# Engineering an Antibody Fv against the Adapter Protein ClpS

## The chemical problem

A binding site that is greasy in one place and charged in another asks two things of an antibody at once. Nonpolar side chains must be covered by nonpolar side chains, while each charge needs an opposite charge or a polar partner. The target here, the ATP-dependent Clp protease adapter protein ClpS, poses this problem. ClpS helps deliver certain proteins to a bacterial protease for destruction.

Target sequence, ClpS: MPQNKKSQKSDSGMGVDLLDKEKSKNKIQKPSKYQVIYYNDDFTPMDLVTISLCHFFHHSVEKATKITLDIHEKEKGIAGGPYSKEIADTKTLKVVQFFRRAGFPLLAKAEKVE

The site lies mainly on helices. Leu48, Ile51, Phe98 and Ala102 offer nonpolar surface, Arg100, Arg101 and Lys94 carry positive charge, and Asp47 carries negative charge. His55 and Gln97 add polar character, and Gly103 and Phe104 continue the site into a loop.

The binder is an antibody Fv with a heavy chain (HC) and a light chain (LC), each numbered sequentially from its first residue rather than by an antibody scheme.

Starting binder sequences: VH: QVQLKESGPGLVAPSQSLSITCTVSGFSLSRHTVNWVRQPPGKGLEWLGMIDPEGDTEYNSALKSRLSISKDNSKSQVFLKMNSLHTDDTARYYCARIQRASLGYWGQGTTLTVSS VL: DIQMTQSPASLSASVGETVTITCRASGNGGNFLAWYQQKQGKSPQLLVYYASRLQDGVPSRFSGSGSGTQYSLKINSLQPEDFGSYYCQHQDLYSSTFGGGTKLEIK

This is the structural model for those sequences.
């Protein structure tokens, strides 16, 4: 596969071993971790947001309510994480499917944790 | 204005297959979920299945082996297919669109009679 | 799948009376409960969504209540145009189930 917007594929030290030793402290990269973010909108009911947080991310009602309020007040909030990219993408897809099947436009994204 | 209209064969023999088309207007199938519901004469409503904006489907578990729902977004049409018909499948068949997680918009329905 | 038990199956009442129709779910689905009215020969019409919120254009004499496994539709001050059949519906991500229906007849 040609290289696109991808990170460099040269993260592991190959080539010159002596140079790799001096750079090895900075070249070892951990797999990226991701979190699922919900974004506020003017149409999706807060009760539905809370329900989805309990269902997909296994939060207590109390925590899901706090996250829901944060999304409303701060325009976005962390629904869950950290996860591998594959898990975060799968949860995001299921969340978006849940809201679209109910007729609501809520945006969710898997975003790198920094 | 949101509209849905069902069209189907009216009369079908047992063991044959049913195909009903729901033609929609006033909204996009790429953004909205459509459900199928039937009602036998003098009886209650029975949910058959649904197709979401992405084209994924869910079916009534008791009927799943005989049902297929598909759509053509560009033609604004949703299709219901049911195989191995028997007289108990005689009913009025509706398509309906989700609004607020409920069936807010309904077609007029079309009657199917399964008879020899 | 969640089963919905709706009662009564039929009900006769006079204009001006208050009636209540109930639905019981076999388990807590945690999603959506709706109520529909169907007049003879017509398509169903949404009355209540989210268990308790009225659809636009529905008279305020209708009200929905309940949560978990127990839900009710109440019609205050029954009018002649209210006769017909009523259905509850539970809906979640993977399935939907209607109650068996209630036929409301005006005496």
């Amino acid at each position: 596969m040609p290289q696109n917007k991808k990170s460099q594929k040269s993260d592991s030290g190959m080539g010159v071993d002596l140079l790799d030793k001096e750079k090895s402290k900075n070249k070892i990269q951990k797999p990226s971790k991701y979190q699922v973010i919900y974004y506020n909108d003017d149409f999706t009911p807060m009760d539905l947001v809370t329900i989805s947080l309990c269902h997909f991310f296994h939060h207590s009602v109390e925590k899901a309510t706090k996250i829901t309020l944060d999304i409303h007040e701060k325009e976005k909030g962390i629904a869950g994480g950290p996860y591998s990219k594959e898990i975060a993408d799968t949860k995001t897809l299921k969340v978006v499917q849940f809201f679209r099947r109910a007729g609501f436009p809520l945006l969710a994204k898997a975003e790198k944790v920094e | 204005q949101v509209q849905l209209k069902e069209s189907g064969p009216g009369l079908v023999a047992p063991s044959q297959s049913l195909s009903i088309t729901c033609t929609v207007s006033g909204f996009s199938l790429s953004r909205h979920t459509v459900n199928w519901v039937r009602q036998p004469p003098g009886k209650g409503l029975e949910w058959l299945g649904m197709i979401d904006p992405e084209g994924d489907t869910e079916y009534n578990s008791a009927l799943k082996s005989r049902l297929s729902i598909s759509k053509d977004n560009s033609k604004s049409q949703v299709f219901l297919k049911m195989n191995s018909l028997h007289t108990d499948d005689t009913a009025r068949y509706y398509c309906a669109r989700i609004q607020r997680a409920s069936l807010g918009y309904w077609g007029q329905g079309t009657t199917l009679t399964v008879s020899s | 799948d969640i089963q919905m038990t709706q009662s009564p199956a039929s009900l006769s009442a006079s204009v001006g009376e208050t009636v209540t129709i109930t639905c019981r779910a076999s388990g807590n689905g945690g999603n959506f409960l709706a109520w529909y009215q169907q007049k003879q020969g017509k398509s169903p019409q949404l009355l209540v969504y989210y268990a308790s919120r009225l659809q636009d254009g529905v008279p305020s004499r209708f009200s929905g209540s309940g949560s978990g496994t127990q839900y009710s539709l109440k019609i205050n001050s029954l009018q002649p145009e209210d006769f017909g059949s009523y259905y509850c519906q539970h809906q979640d991500l993977y399935s939907s189930t209607f109650g068996g229906g209630t036929k409301l007849e005006i005496k």

All structures and binding outcomes described here are computed by a prediction model, not measured. For the starting Fv, the model settles on no dependable placement against ClpS. This Fv is the first template; a mutant with better predicted binding replaces it.

## LC Gly30 to Asn with LC Tyr50 to Lys

This mutant adds a polar side chain in CDR-L1 and exchanges an aromatic ring for a positive charge in CDR-L2. Predicted affinity decreases, and the template stays. Neither version has a reliable pose, so contacts cannot explain the result. Loss of the aromatic ring at LC 50 may contribute, but the edits are not separated.

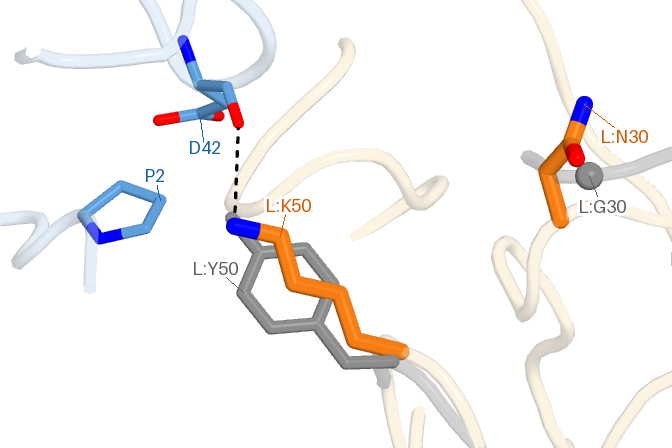
LC Tyr50 to Lys and LC Gly30 to Asn, with old side chains gray, new ones orange and target residues Pro2 and Asp42 blue; the old binder is laid onto the new pose. In every panel, a dashed line is a polar contact in that particular model; the text follows the consensus of the predictions, so the two can differ.

## HC Glu58 to Thr

In CDR-H2, this edit replaces a negatively charged side chain with a small, neutral, polar one. It is predicted to be harmful, and the template is kept. The poses before and after are both too uncertain to compare contacts. One tentative reading is that a site rich in arginine misses the negative charge.

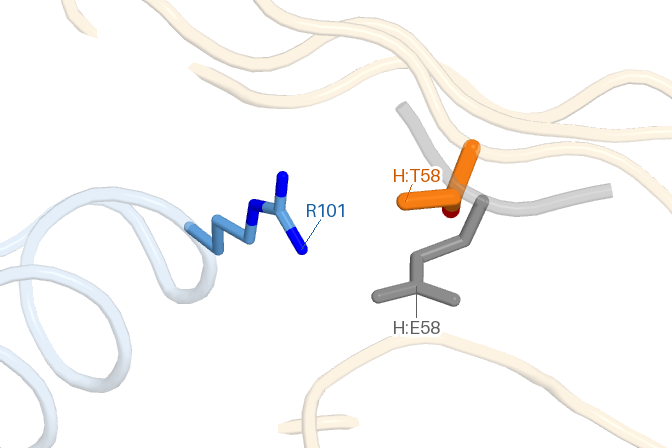
HC Glu58 to Thr, shown with target Arg101.

## HC Pro53 to Leu

Also in CDR-H2, a rigid proline gives way to a larger, more flexible nonpolar side chain. The mutant has lower predicted affinity than the template and is set aside. With no trustworthy pose on either side of the edit, the contacts leave this result unexplained.

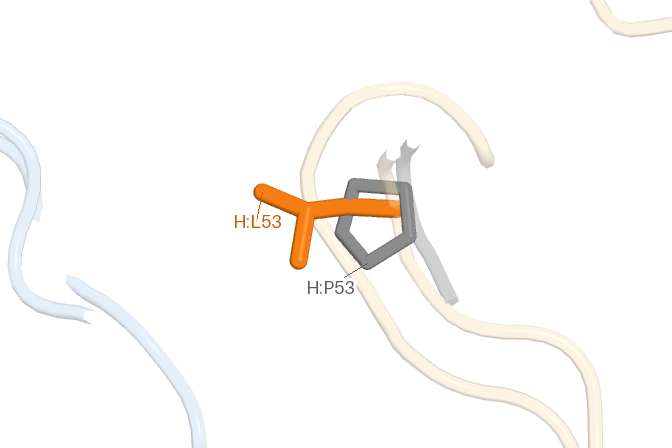
HC Pro53 to Leu, with the old binder laid onto the new pose and no target residue close enough to be drawn.

## LC Tyr50 to Phe

This CDR-L2 edit keeps the aromatic ring and removes its hydroxyl. Predicted affinity increases, and the mutant becomes the template. Tyr50 had no dependable contacts to compare, but Phe50 now rests against target Pro45 and Leu48. A purely nonpolar ring probably suits these neighbors better than one carrying a polar group.

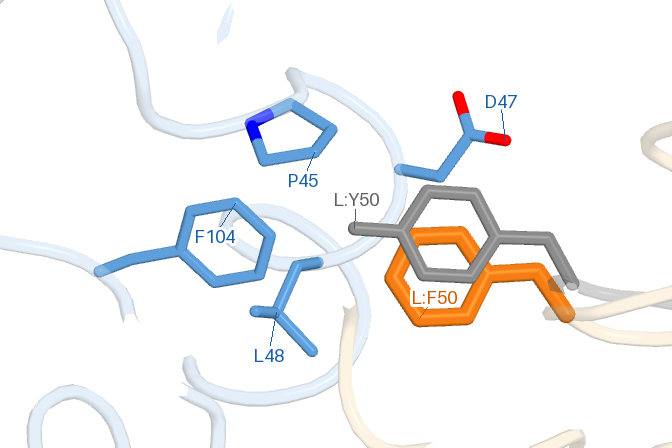
LC Tyr50 to Phe, with target Pro45, Asp47, Leu48 and Phe104.

## HC Ile98 to Asp

In CDR-H3, a branched nonpolar side chain becomes a short, negatively charged one. The edit is predicted to be very harmful, so the template remains. Ile98 packs against target Ala102, whereas Asp98 has no reliable placement. The likely cost is the loss of nonpolar packing, which a charged side chain cannot replace.

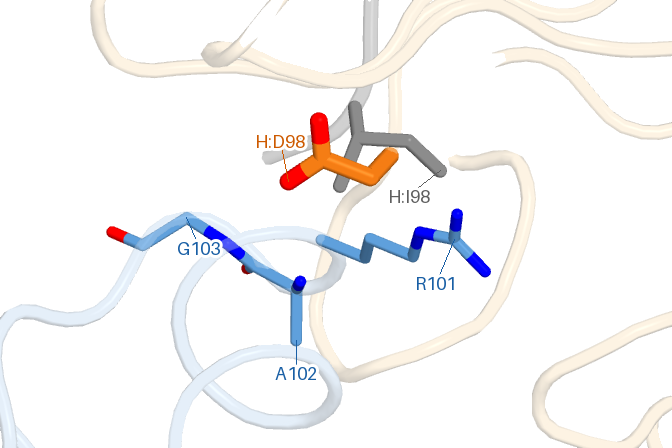
HC Ile98 to Asp, with target Arg101, Ala102 and Gly103.

## HC Arg31 to Asp with LC Leu93 to Phe

One edit reverses a charge in CDR-H1; the other enlarges a nonpolar side chain in CDR-L3. Together they are predicted to be helpful, and both are carried forward.

HC Arg31 makes no lasting contact, while Asp31 lightly meets target Arg100. LC Leu93 packs on Phe56 and Phe98, and its backbone hydrogen-bonds to Arg101. Phe93 adds His55 to the packing, but that hydrogen bond is no longer seen. Elsewhere, the HC Ser30 backbone gains a hydrogen bond to target Arg100, HC Pro53 packs on the same arginine, and LC Phe50 reaches Phe104. Opposite charge and a broader nonpolar surface could both help; the pair does not show which matters more.

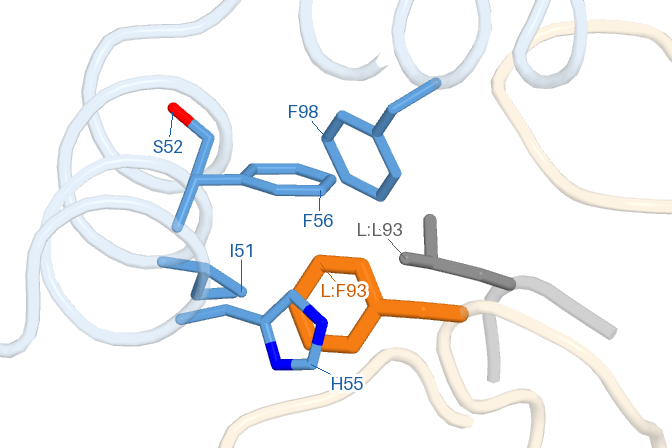
LC Leu93 to Phe, with target Ile51, Ser52, His55, Phe56 and Phe98.

## HC Ile98 to Leu with HC Arg100 to Trp

Both edits fall in CDR-H3: one changes the shape of a nonpolar side chain, the other trades a positive charge for a large aromatic group. Predicted affinity drops sharply, and the template is retained. In the template, HC Ile98 packs on target Ala102 and HC Arg100 on target Phe104; in the mutant, neither position has a dependable pose. The loop may tolerate these changes of shape and size poorly, but the blame cannot be divided.

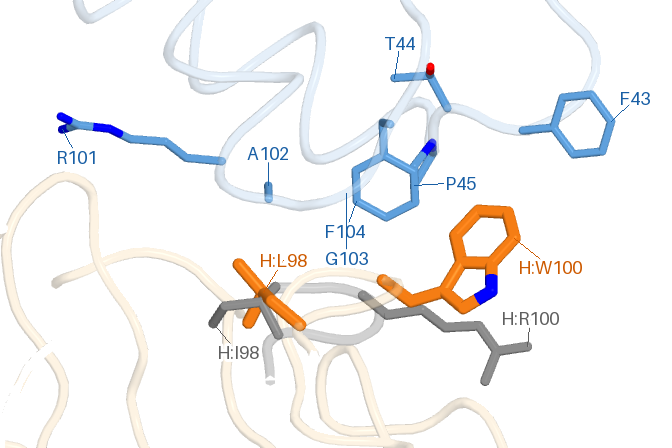
HC Arg100 to Trp and HC Ile98 to Leu, with target Phe43, Thr44, Pro45, Arg101, Ala102, Gly103 and Phe104.

## LC Phe93 to Val

Here the CDR-L3 ring is replaced by a small, branched nonpolar side chain. The mutant is predicted to bind less well, so Phe93 stays in the template. Val93 still packs on target His55 but loses Phe56 and Phe98. Its backbone hydrogen bond to Arg101 returns, apparently without making up for the smaller nonpolar surface.

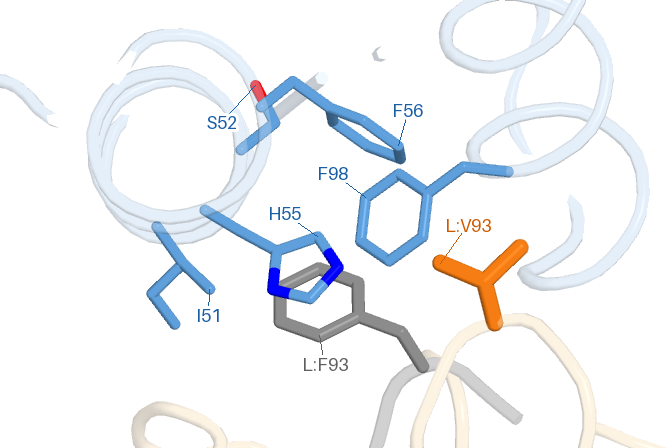
LC Phe93 to Val, with target Ile51, Ser52, His55, Phe56 and Phe98.

## HC Ala101 to Leu with LC Leu54 to Ala

The first edit enlarges a nonpolar side chain in CDR-H3; the second trims one in CDR-L2. Predicted affinity increases, and the double mutant becomes the template.

HC Ala101 packs on target Ala102 and shares a backbone-to-backbone hydrogen bond with it. Leu101 instead packs on Leu48 and Phe98, a larger greasy surface that may favor the longer side chain. LC position 54 has no steady contact in either version. The whole pose also shifts: LC Phe32 moves from Leu48 to His55, LC Phe50 exchanges Pro45 for Ile51, LC Phe93 gains Arg101, and HC Arg100 leaves Phe104. The gain therefore cannot be assigned to either edit alone.

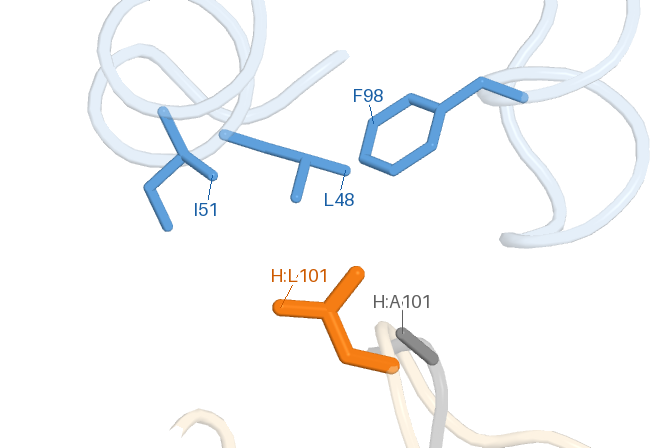
HC Ala101 to Leu, with target Leu48, Ile51 and Phe98 and the old binder laid onto the new pose.

## HC Gln99 to Glu

This CDR-H3 edit turns a neutral polar side chain into a negatively charged one of similar size. It is predicted to be severely harmful, and the template does not change. Position 99 has no steady target contact before or after, so any effect is indirect. HC Leu101 loses Leu48, and LC Phe93 loses Arg101 and Ala102, while LC Phe50 gains Leu48. The added charge may disturb neighboring packing.

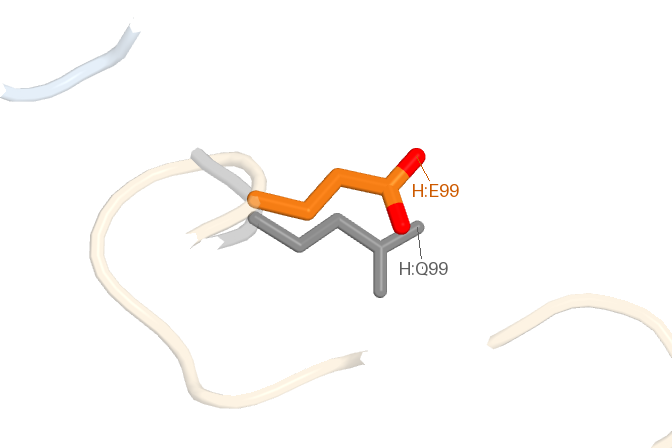
HC Gln99 to Glu, with no target residue close enough to be drawn.

## LC Ser96 to Gly

In CDR-L3, a small polar side chain is removed altogether. The edit is predicted to be helpful and enters the template. Neither Ser96 nor Gly96 steadily touches ClpS, and no other contact change accounts for the gain. Glycine's greater backbone freedom may help the loop settle, but that remains a guess.

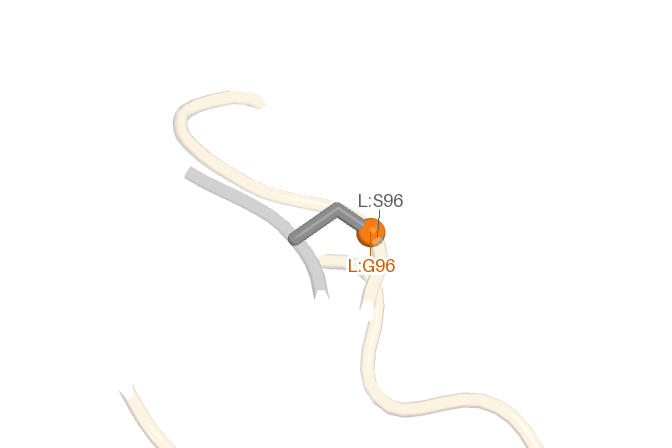
LC Ser96 to Gly, with no target residue close enough to be drawn.

## HC Thr33 to Gln with HC Leu101 to Ile

A CDR-H1 polar side chain grows longer, and a CDR-H3 leucine becomes its beta-branched isomer. The pair causes a large decrease in predicted affinity, and the template stands. In that template, the Thr33 side chain hydrogen-bonds to the backbone of target Arg101, and Leu101 packs on Leu48 and Phe98. Neither replacement has a reliable pose. Both sites may be sensitive to side-chain shape, though the mutant cannot say which edit does the damage.

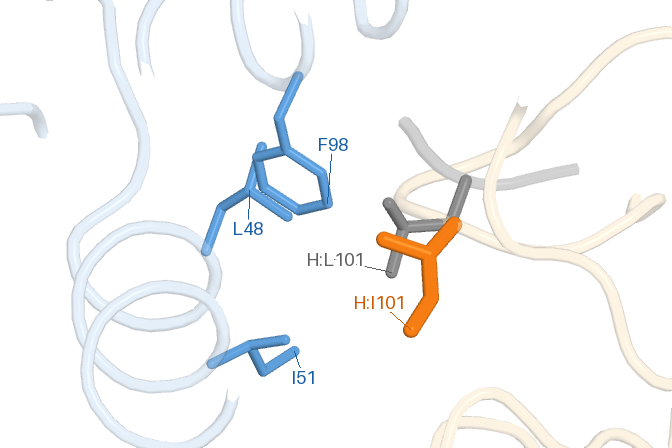
HC Leu101 to Ile, with target Leu48, Ile51 and Phe98.

## LC Arg53 to Gly

This edit deletes a long, positively charged side chain from CDR-L2. Predicted affinity falls steeply, so Arg53 remains. It forms a salt bridge with target Asp47 and packs on Ile51; Gly53 has no dependable pose. Glycine has neither the charge nor the side chain to replace those interactions, a likely reason for the loss.

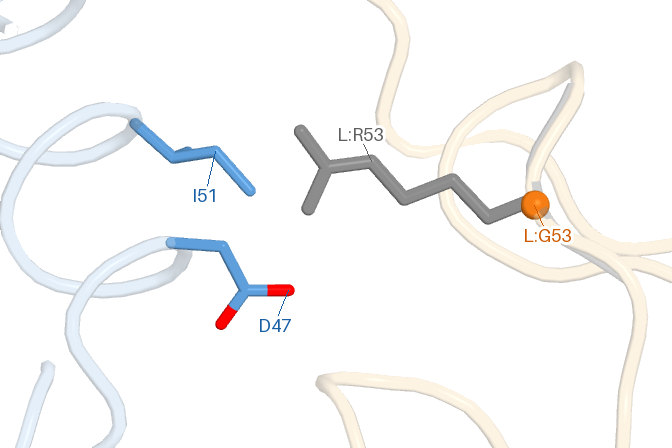
LC Arg53 to Gly, with target Asp47 and Ile51 and the mutant laid onto the template's pose.

## HC His32 to Phe with LC Phe50 to Tyr

The mutant makes CDR-H1 more nonpolar and restores a hydroxyl in CDR-L2. It is predicted to be strongly harmful and is not carried forward. HC His32 only grazes target Gly103, and Phe32 makes no steady contact. LC Phe50 packs on Ile51, whereas Tyr50 sits against Asp47; HC Pro53 also loses Arg100. Exchanging a nonpolar neighbor for a charged one may hurt, but the two edits remain entangled.

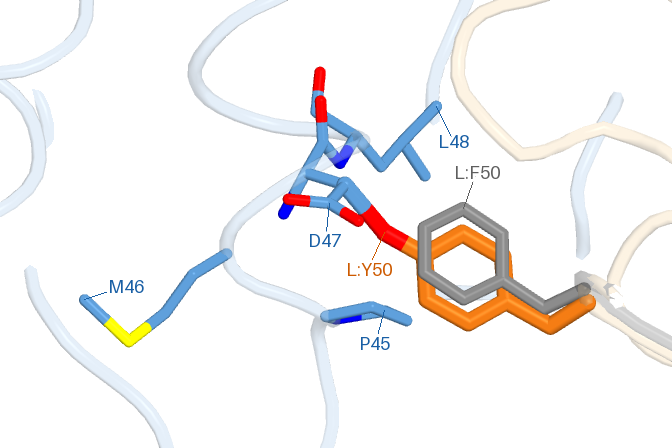
LC Phe50 to Tyr, with target Pro45, Met46, Asp47 and Leu48 and the old binder laid onto the new pose.

## HC Leu101 to Phe

In CDR-H3, a flexible nonpolar side chain becomes a bulkier aromatic one. Predicted affinity decreases greatly, and the template keeps Leu101. Phe101 still packs on target Leu48 but trades Phe98 for Ile51. Since the contacts remain nonpolar, greasiness alone is not enough here; the ring's size may fit poorly.

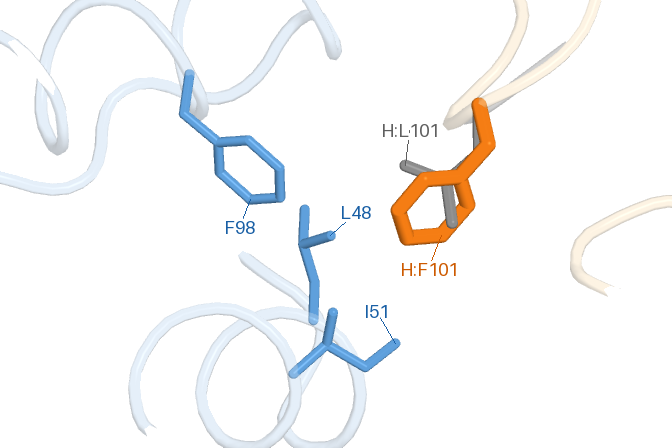
HC Leu101 to Phe, with target Leu48, Ile51 and Phe98 and the old binder laid onto the new pose.

## HC Asp31 to Tyr

This CDR-H1 edit exchanges a short negative side chain for a large aromatic one with a hydroxyl. Predicted affinity increases, and Tyr31 joins the template. Asp31 forms a salt bridge with target Arg100 in the current template, while Tyr31 makes only light contact with Arg100 and Gly103. HC Arg100 regains its packing on target Phe104. Tyrosine's broader surface may offset the lost charge pair, though the contacts do not settle the matter.

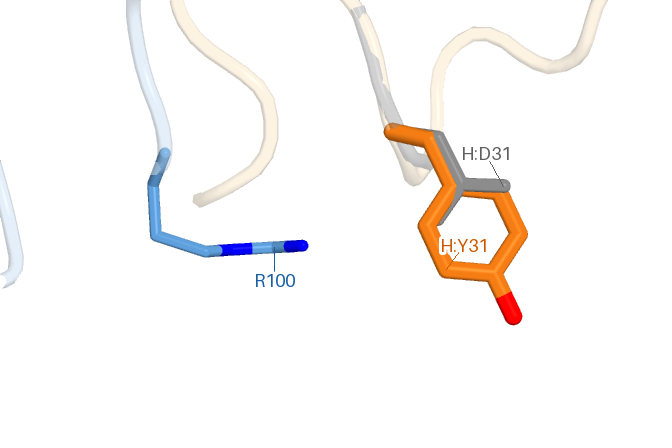
HC Asp31 to Tyr, with target Arg100.

## LC Phe93 to Met

The CDR-L3 ring gives way to a flexible, nonaromatic side chain. This is predicted to be harmful, and the template retains Phe93. Met93 keeps its packing on target Phe98 and Arg101 and the backbone hydrogen bond to Arg101, but loses Ala102. HC Arg100 gains a salt bridge with Asp47, yet the prediction still worsens. The missing aromatic surface is a plausible cause.

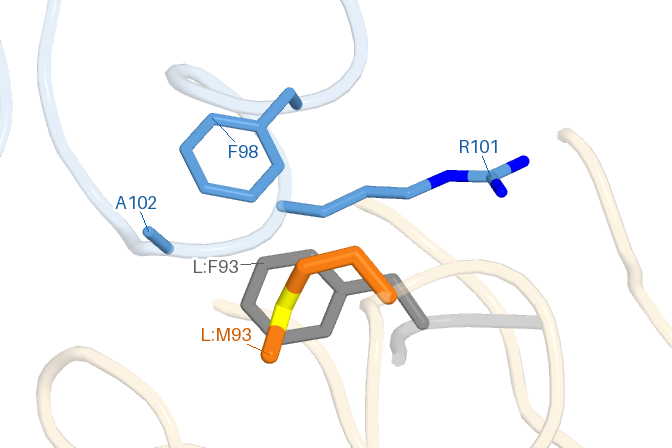
LC Phe93 to Met, with target Phe98, Arg101 and Ala102.

## HC Leu101 to Trp

A much larger aromatic side chain replaces leucine in CDR-H3. The mutant shows a large loss of predicted affinity, and the template is unchanged. Trp101 packs on target Phe98, Arg101 and Ala102, and its side chain hydrogen-bonds to the Phe98 backbone, but Leu48 is lost. Packing also disappears between HC Arg100 and Phe104, LC Arg53 and Asp47, and LC Tyr94 and Gln97. The bulk of tryptophan may displace its neighbors.

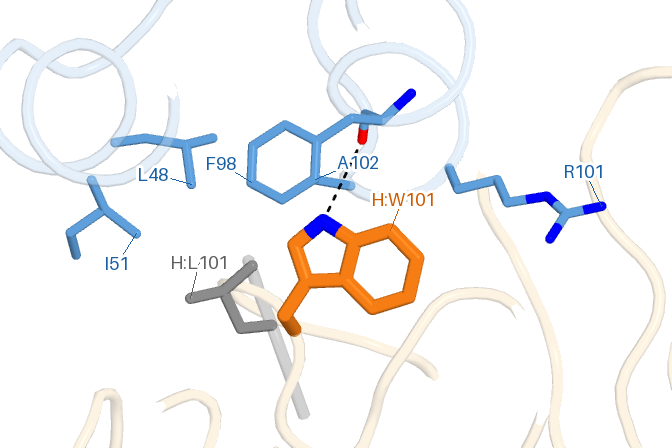
HC Leu101 to Trp, with target Leu48, Ile51, Phe98, Arg101 and Ala102.

## The resulting antibody

The best predicted design is the template carrying HC Tyr31 and Leu101 with LC Phe50, Ala54, Phe93 and Gly96. Its predicted affinity is far better than the starting Fv's, and its modelled interface is confident.

Final binder sequences: VH: QVQLKESGPGLVAPSQSLSITCTVSGFSLSYHTVNWVRQPPGKGLEWLGMIDPEGDTEYNSALKSRLSISKDNSKSQVFLKMNSLHTDDTARYYCARIQRLSLGYWGQGTTLTVSS VL: DIQMTQSPASLSASVGETVTITCRASGNGGNFLAWYQQKQGKSPQLLVYFASRAQDGVPSRFSGSGSGTQYSLKINSLQPEDFGSYYCQHQDFYSGTFGGGTKLEIK

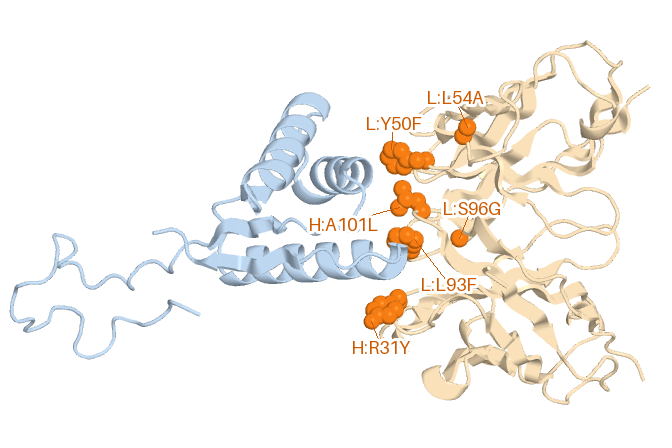
The whole final complex, with ClpS pale blue, the binder pale orange and the side chains that differ from the start shown as orange spheres.

## What this target wants from a binder

For the greasy surface around Leu48, Ile51 and Phe98, the predictions favor nonpolar side chains of particular sizes. HC 101 favors leucine: phenylalanine and tryptophan are each much worse alone, while alanine and isoleucine were compared only alongside other edits. LC 50 favors phenylalanine over tyrosine. LC 93 favors phenylalanine over valine or methionine; its advantage over leucine is less certain because another edit came with it. LC Phe32 also packs here but is untested.

For the charges, LC 53 favors arginine, which pairs with Asp47. HC 58 favors glutamate over threonine, and in the final model it pairs with target Arg101. HC Asp52 and Glu54 form salt bridges with Arg101 and Arg100 respectively, though neither was varied. Negative charge is not welcome everywhere: aspartate at HC 98 and glutamate at HC 99 are both predicted to be very harmful. At HC 31, tyrosine is favored over aspartate despite the lost salt bridge.

The predictions also favor keeping HC Pro53 over leucine and choosing glycine over serine at LC 96, although contacts explain neither preference. HC Thr33 and Arg100 contribute contacts, but were changed only in pairs, so their individual value is unproven. The broad advice is to match grease with grease and charge with charge, and to avoid excess bulk at HC 101, lost aromatic surface at LC 93 and new negative charge in the middle of CDR-H3.